Nanobody replacements against a short-chain dehydrogenase from Pseudomonadota

Target, a short-chain dehydrogenase (possibly one domain of it): MPDLSGKAALVTGCASGIGAATVRRLAADGARVFGTDLYEARGKALCEEVGARFAVQDVSDRALWPEIVAQAVEAFGRLDILVNNAGMVTGKSIGEVDDGTWDRVLAVNLTGTMAGCRAAIAAMVDNPGGAKGSIINIASTTAMAPLPTDVGYSASKGAVRVLSKSVATWCAKAGYAIRCNTVIPGATETGILDAAEADMPGLKAAVAATSPMNRLADPAETAAAISFLASDECPFMTGAEMLVDGGALSIHPGF

Binder, a nanobody of 118 residues, as it stands at the start: QVQLQESGGGLVQAGGSLRLSCAASGYTPSIIGYGWYRQAPGKEREFVAAIFSGGSTEYADSVKGRFTISRDNAKNTVYLQMNSLKPEDTAVYYCAAVEVNPYVRWYWGQGTQVTVSS

In silico complex, binder last:
Amino acid sequence: MPDLSGKAALVTGCASGIGAATVRRLAADGARVFGTDLYEARGKALCEEVGARFAVQDVSDRALWPEIVAQAVEAFGRLDILVNNAGMVTGKSIGEVDDGTWDRVLAVNLTGTMAGCRAAIAAMVDNPGGAKGSIINIASTTAMAPLPTDVGYSASKGAVRVLSKSVATWCAKAGYAIRCNTVIPGATETGILDAAEADMPGLKAAVAATSPMNRLADPAETAAAISFLASDECPFMTGAEMLVDGGALSIHPGF
Amino acid sequence: QVQLQESGGGLVQAGGSLRLSCAASGYTPSIIGYGWYRQAPGKEREFVAAIFSGGSTEYADSVKGRFTISRDNAKNTVYLQMNSLKPEDTAVYYCAAVEVNPYVRWYWGQGTQVTVSS
């Protein structure tokens, strides 16, 4: 397991799913963790379980980002890891989407990711001992194989891939030891899917069959990849894309 | 948007048969599963049968061996063949469709009445 002792981490979207698993994993690997979410009750409870700090954050609020980062730096004396995990879906196709829905999903998934990168880098360059950090942006297999059913989600996650590479290469050319990488999860276990399975038996098996490994990922498996990218074990990895998708994007269509 | 229209309900004597149809329209390639549900007066809606894009099926224990769900992809229509009907099968039957990508979205029909007399 990676050793994150002495590292300070900020994880957005921490109340559920991959975000919750990430908070647990980074804390277990020795990081001091600051979690944020819109949902105060769940997010606070999760963070308390592992000794992490918590604040309420809408990641689309650009003015809030410096305040959140400042709270993390005040609590920990540094910032080493940012996980941009907060995101939203719309369920709206190009035939259904209105301007408000389009603007909102871009504000959360894309603008929020950019603002987080910007605020984290400002703190990371001032770390004791010099500029250092690791930024992990959570995209989706839809960034590469888009959804006809959700045009805004697909566009925003596709843009996060390119944003990550621009951030990564700028930091490298600036001479900062700050890396930025993208994790691309496939179909993953969620409480929403568990509830749906109760109402339609066999649904989880049908979703699992969309992956060659014929199962859903446990969020902890994605968190393991995030912890590796957050660690000092991959100093030459920046601008990279890590698939955690059970082979879904690696197989010829129709097989 | 997916829209679902049920048909084929009616009155039938115990031991008889009915075939329900659910015509799906709109953007249906994203649907991973279709299901039939039923609601008798004073009771909660309950699962009857499901069919998934890979061809697998599931049935409530109370209907196994009597009901068969099937799908005609060319017509975008799901069927529920109901044989050996009993008075306790009396209910409003609803068709549902589910897409899971990237989140769960349910679509429901308006329902069709099935009445089984003794």

Residues are numbered sequentially along each chain shown, not by an antibody scheme. The structures and the effects on affinity described here are computed, not measured: they are likely, but nobody has verified them.

The site on the target is largely nonpolar. Its helices offer Ile192, Leu193, Ala196, Leu203, Ala206 and Val207, along with Asp199 and Thr210. Around them lie loops containing Val89, Gly91, Glu96, Leu147, Pro148, Thr149, Asp150, Met200, Pro201 and Gly202.

The starting binder covers this site with all three CDRs and some framework. In CDR1, Tyr27 lies against the target's Pro148 and Thr149, and Ile32 against Ala206 and Val207. In CDR2, Phe52 reaches Met200, Pro201, Gly202, Leu203 and Ala206, while Ala50 meets Met200 and Glu58 meets Pro201. CDR3 places Val98, Val100, Val104 and Trp106 along the helices, and Asn101, Pro102 and Tyr103 near the Val89 and Leu147 loops. Arg105 forms a salt bridge with the target's Glu96 and a side-chain hydrogen bond to the backbone of Gly91, although the like-charged Lys92 is close by. From the framework, Tyr37 bonds to the backbone of Asp199, Phe47 touches Pro201, and Gln1 sits by Glu96.

The first step makes three CDR1 replacements, Ile32Leu/Gly33Ser/Tyr34Phe. Predicted affinity decreases, and the starting binder remains the running best. Ile32 touches the target's Ala206 and Val207, but Leu32 has no steady contact. Residues 33 and 34 only brush Met200 before and after, with Ser33 also grazing Leu203. The lost nonpolar contact at 32 may explain the drop, though the three changes are not separated.

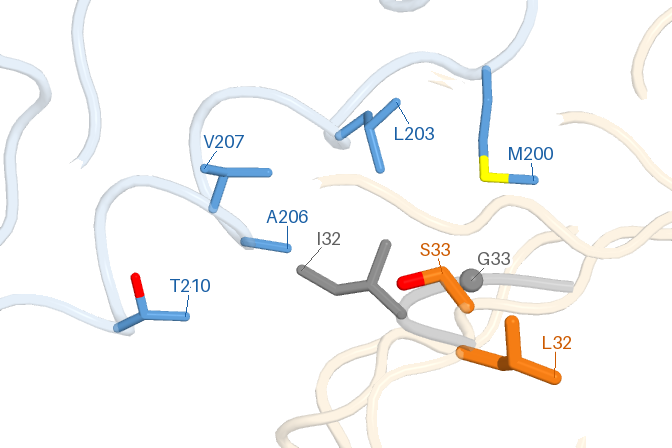
Ile32Leu and Gly33Ser beside the target's Met200, Leu203, Ala206, Val207 and Thr210, with the old side chains in gray, the new ones in orange and the target's residues in blue. Here and below, any dashes link polar atoms that lie close in one sampled model; only those that persist from model to model count as bonds in the text.

The next step is a single CDR2 replacement, Glu58Asp. It leaves predicted affinity about where it was, and the running best does not change. Both side chains carry a negative charge and both touch the target's Pro201; Asp is merely shorter, which seems to matter little here.

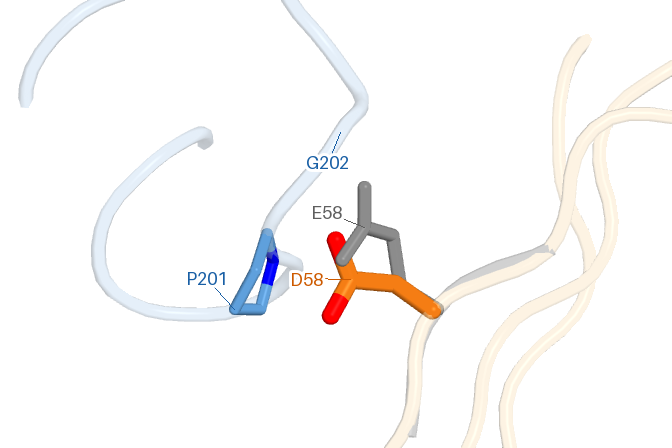
Glu58Asp beside the target's Pro201 and Gly202.

Glu58Lys/Pro102Gly/Trp106Leu comes next, one replacement in CDR2 and two in CDR3. Predicted affinity decreases sharply, so the running best stays. Lys58 keeps Pro201 and adds Gly202. Gly102 loses most of the contact Pro102 has with Val89 and Tyr153. Trp106 lies against Ala196, Asp199 and Met200, whereas Leu106 only grazes Met200. Losing the large aromatic surface of Trp is a plausible cause, but this step cannot assign the blame.

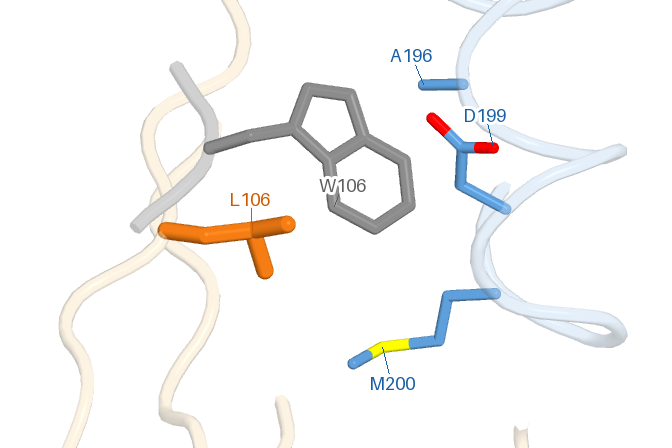
Trp106Leu beside the target's Ala196, Asp199 and Met200.

Another step combines Phe52Glu in CDR2 with Val100Leu/Tyr103Asp in CDR3. It brings a large decrease in predicted affinity and is not carried forward. In the running best, Phe52 spans Met200 to Ala206, Val100 touches Leu193, Leu203 and Val207, and Tyr103 touches Val89. The model gives no reliable placement for the variant, so its new contacts cannot be read. Two of the replacements put a negative charge where an aromatic ring met nonpolar residues, which probably hurts.

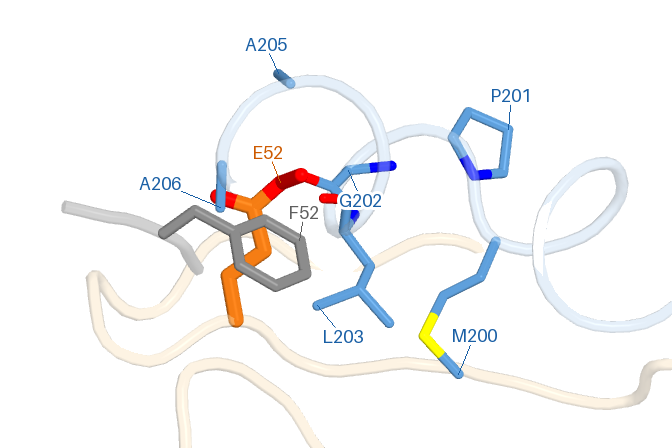
Phe52Glu beside the target's Met200, Pro201, Gly202, Leu203, Ala205 and Ala206.

In the following step the replacements are Ser30Asp in CDR1 and Val98Thr/Val104Asp in CDR3. Again predicted affinity decreases sharply, and the running best is kept. Asp30 gains a hydrogen bond to the target's Thr149, which Ser30 only brushed. Thr98 still touches Met200 and Leu203. Val104 contacts Ile192, Leu193 and Ala196, but Asp104 retains only Ile192. A charged group in that nonpolar patch is the likeliest problem, though the step does not isolate it.

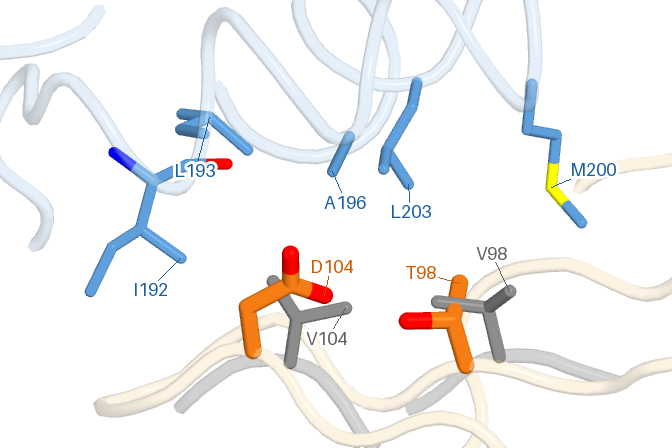
Val104Asp and Val98Thr beside the target's Ile192, Leu193, Ala196, Met200 and Leu203.

Pro102Gly is now tried alone in CDR3. Predicted affinity increases, and Gly102 becomes part of the running best. Pro102 touches the target's Val89 and Tyr153; Gly102 only skims Val89. Elsewhere, Tyr103 gains a hydrogen bond to Thr149, Arg105 gains contact with Gly91, and Glu58 reaches Gly202. Perhaps the small, flexible Gly lets its neighbors settle better, which would outweigh the contact it gives up.

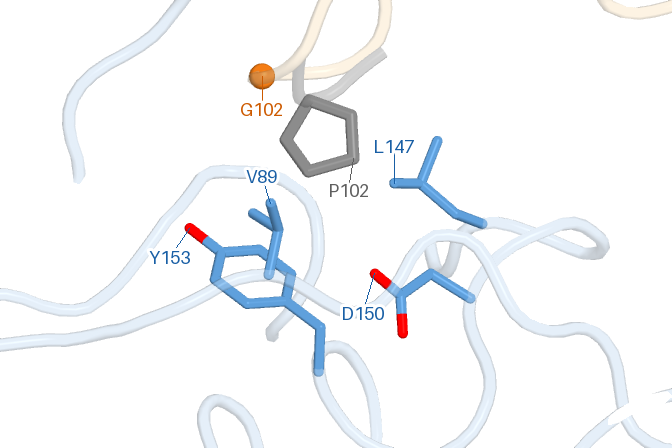
Pro102Gly beside the target's Val89, Leu147, Asp150 and Tyr153.

The next replacement, also in CDR3, is Val98His. Predicted affinity decreases sharply, and Val98 stays in the running best. His98 still touches the same target residues as Val98, Met200 and Leu203, while Trp106 loses Ala196 and Gln1 loses Glu96. The preserved contacts do not account for so large a drop; the greater polarity of His beside nonpolar neighbors may contribute.

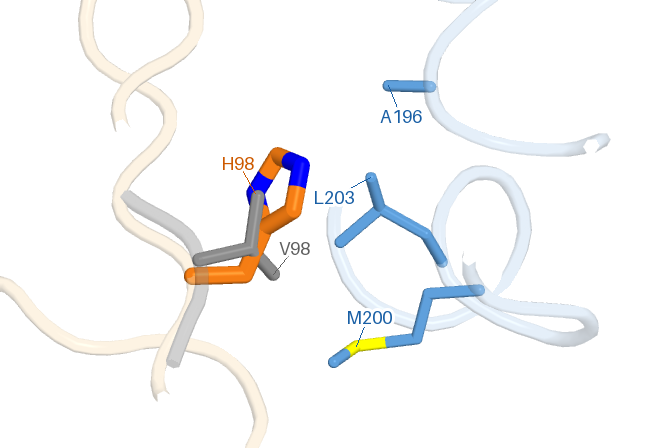
Val98His beside the target's Ala196, Met200 and Leu203.

A step at the neighboring loop position replaces Asn101 with Gly, written Asn101Gly. Predicted affinity increases, so Gly101 joins Gly102 in the running best. Asn101 rests against the target's Leu147, and Gly101 barely reaches it. Val100 also loses contact with Leu203. The contacts therefore do not explain the gain. One possibility is that a smaller residue is easier to accommodate here.

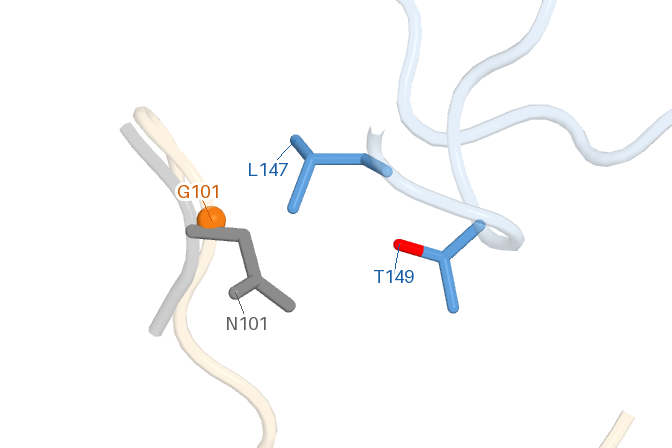
Asn101Gly beside the target's Leu147 and Thr149.

Position 58 returns with Glu58Lys as the only replacement. Predicted affinity hardly moves, and the running best keeps Glu58. Although the charge is reversed, Lys58 touches the same Pro201 and Gly202 of the target as Glu58 does. Neither of those residues has a charged side chain, which may be why the sign makes little difference.

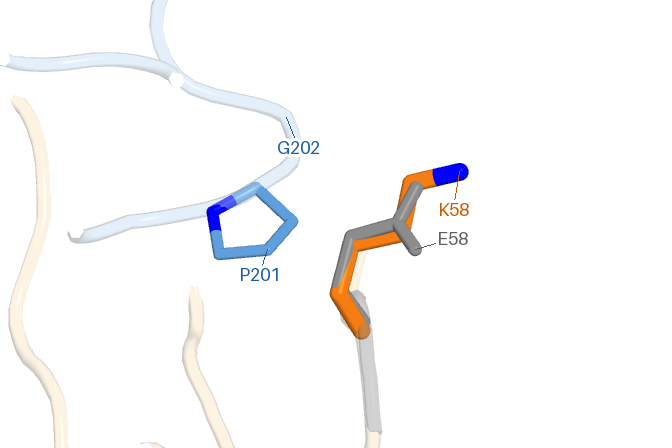
Glu58Lys beside the target's Pro201 and Gly202.

Tyr27Glu/Gly33Tyr/Ala50Thr spreads its replacements over CDR1 and CDR2. The result is a sharp decrease in predicted affinity, with none of the three carried forward. In the running best, Tyr27 lies on the target's Pro148 and Thr149, Gly33 just brushes Met200, and Ala50 touches Met200. The variant has no dependable modelled placement, so it offers no new contacts to compare. Added bulk at 33 and 50 may crowd the site, but the step cannot single out a culprit.

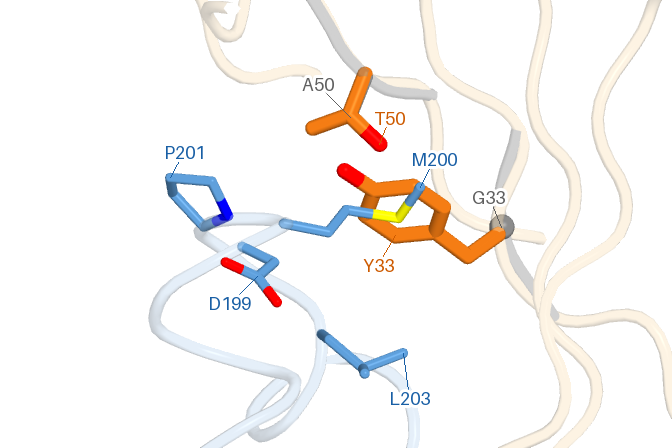
Gly33Tyr and Ala50Thr, with the variant laid onto the earlier design's pose, beside the target's Asp199, Met200, Pro201 and Leu203.

Gly35Thr in CDR1 is then combined with Gly102Pro/Arg105Ser in CDR3. Predicted affinity decreases sharply, and the running best is unchanged. Thr35 makes fuller contact with the target's Met200 than Gly35 did, and Pro102 regains Val89 and Tyr153 while adding Leu147. Ser105, however, has no steady contact, so the salt bridge to Glu96 and the bond to Gly91 disappear. Tyr103 also loses its bond to Thr149. The missing positive charge probably matters, but the three effects remain mixed.

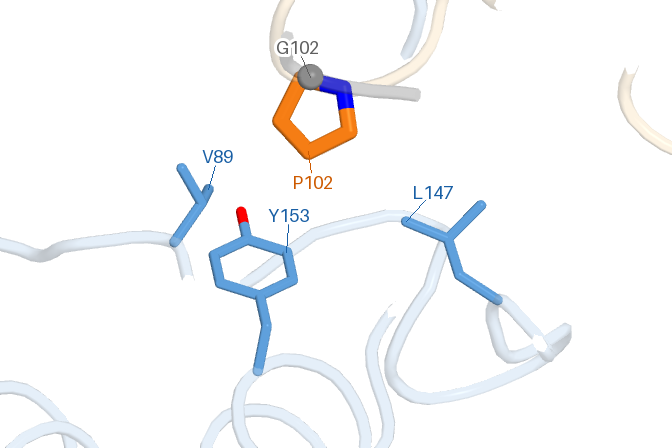
Gly102Pro beside the target's Val89, Leu147 and Tyr153.

Val100Arg is a single CDR3 replacement. It lowers predicted affinity, and Val100 is retained. Val100 touches the target's Leu193 and Val207; Arg100 leaves both and contacts Thr210 instead. A long, charged side chain is likely a poor substitute for a compact nonpolar one among these residues.

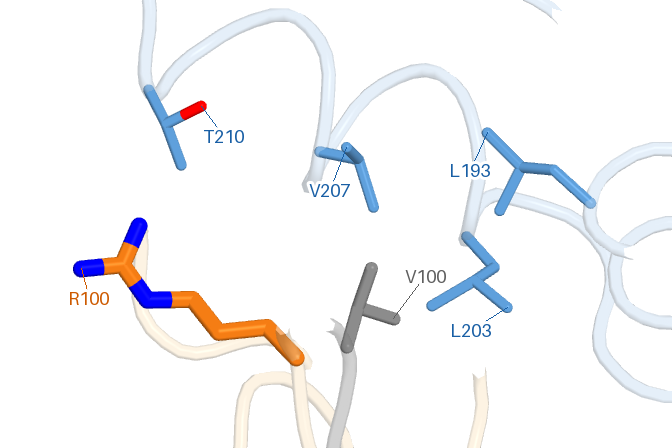
Val100Arg beside the target's Leu193, Leu203, Val207 and Thr210.

With Gly35Trp, a very large side chain enters CDR1 in place of the smallest residue. Predicted affinity decreases sharply, leaving the running best as it was. Gly35 only brushes the target's Met200, and the model finds no trustworthy placement for the Trp35 variant. Size is the likely obstacle.

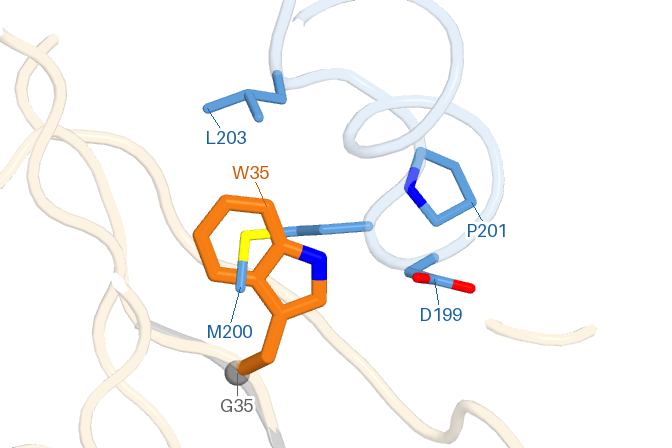
Gly35Trp, with the variant laid onto the earlier design's pose, beside the target's Asp199, Met200, Pro201 and Leu203.

Gly101Leu puts a nonpolar side chain back at position 101. Predicted affinity decreases, and Gly101 remains. Leu101 gains contact with the target's Leu147 and Thr149, where Gly101 had only a slight touch on Leu147, while Glu99 loses Thr149. More contact does not help here, which fits the idea that the position favors a small residue.

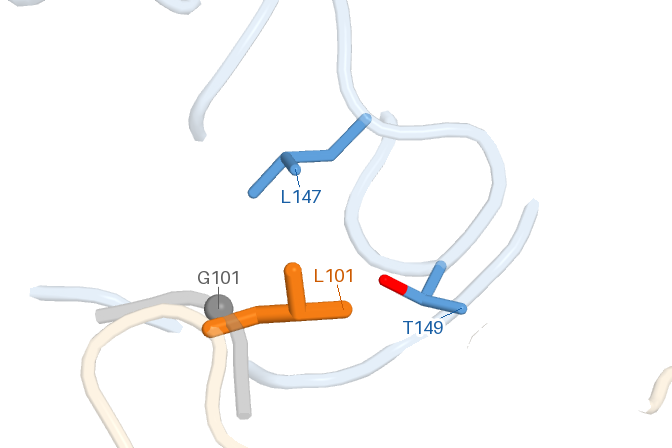
Gly101Leu beside the target's Leu147 and Thr149.

The next combination is Tyr27Trp/Val98Thr/Arg105Ser, one replacement in CDR1 and two in CDR3. Predicted affinity decreases, and all three are left behind. Trp27 keeps the target's Pro148 but loses Thr149; Thr98 holds the same Met200 and Leu203 as Val98. Ser105 makes no lasting contact, giving up the salt bridge to Glu96 and the bond to Gly91. That loss of charge is the clearest change, though not an isolated one.

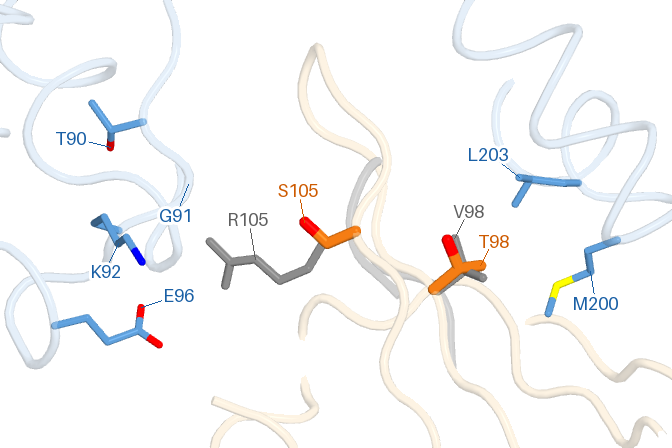
Val98Thr and Arg105Ser beside the target's Thr90, Gly91, Lys92, Glu96, Met200 and Leu203.

Arg105Tyr tests position 105 by itself. Predicted affinity decreases, so Arg105 stays. Tyr105 still touches the target's Gly91, but has neither the hydrogen bond to its backbone nor the salt bridge to Glu96. Nearby, Tyr103 loses Gly91 and its bond to Thr149. An uncharged ring cannot replace the positive charge facing Glu96, which likely explains much of the drop.

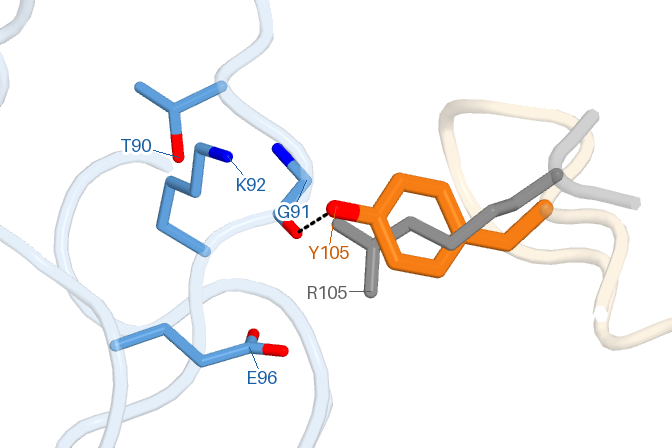
Arg105Tyr beside the target's Thr90, Gly91, Lys92 and Glu96.

Ser30Gly/Ile32Phe in CDR1 is joined with Arg105Lys in CDR3. Predicted affinity increases, and all three replacements enter the running best. Gly30, like Ser30, only brushes the target's Thr149. Phe32 keeps Ala206 and Val207 and adds Leu203 and Thr210. Lys105 preserves both the salt bridge to Glu96 and the bond to the backbone of Gly91. Some contacts of Tyr27 and Phe52 are lost. The broader aromatic contact at 32 is a reasonable explanation, but the gain belongs to the set.

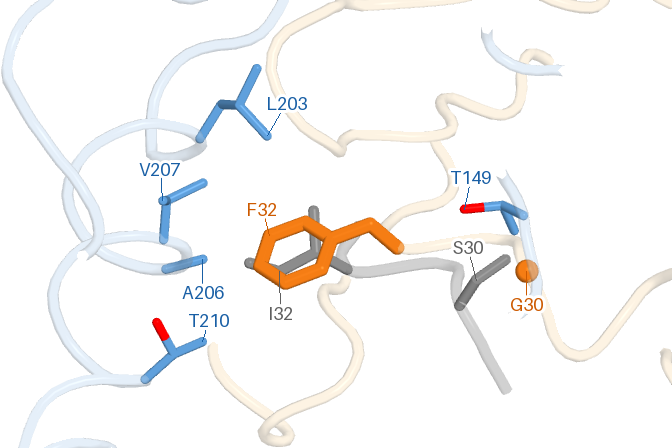
Ile32Phe and Ser30Gly beside the target's Thr149, Leu203, Ala206, Val207 and Thr210.

This last running best is the best design overall, with a large increase in predicted affinity over the starting binder. It carries Ser30Gly, Ile32Phe, Asn101Gly, Pro102Gly and Arg105Lys: QVQLQESGGGLVQAGGSLRLSCAASGYTPGIFGYGWYRQAPGKEREFVAAIFSGGSTEYADSVKGRFTISRDNAKNTVYLQMNSLKPEDTAVYYCAAVEVGGYVKWYWGQGTQVTVSS

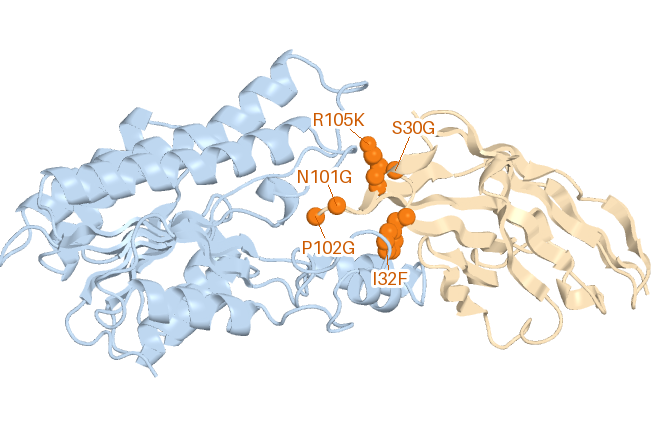
The whole complex, with the target in pale blue, the binder in pale orange and the side chains that differ from the start as orange spheres.

Taken together, the predictions favor a binder that meets the target's helices with nonpolar and aromatic side chains. Position 32 appears to suit Phe, which spreads over Leu203, Ala206, Val207 and Thr210. Phe52 and Trp106 cover the Met200 region, and the combinations that remove either one fare much worse, although neither loss is tested alone. Val98 and Val100 are better kept: His98 and Arg100 each lower predicted affinity by themselves. Val104 probably also needs to stay nonpolar, but Asp104 appears only in a combination.

Position 105 calls for a positive charge facing the target's Glu96. Arg and Lys both make that salt bridge, Tyr alone is worse, and Ser appears only in combinations that lose affinity. Positions 101 and 102 favor Gly, even at the cost of contacts; Leu101 is worse alone, while the return of Pro102 is tested only alongside other changes. Gly35 should stay small, since Trp there is strongly unfavorable. Position 58 is tolerant, with Asp and Lys each about equal to Glu when tested alone. What to avoid, then, is charge placed against the nonpolar helices, bulk at the Gly positions, and the assumption that more contacts always mean tighter predicted binding.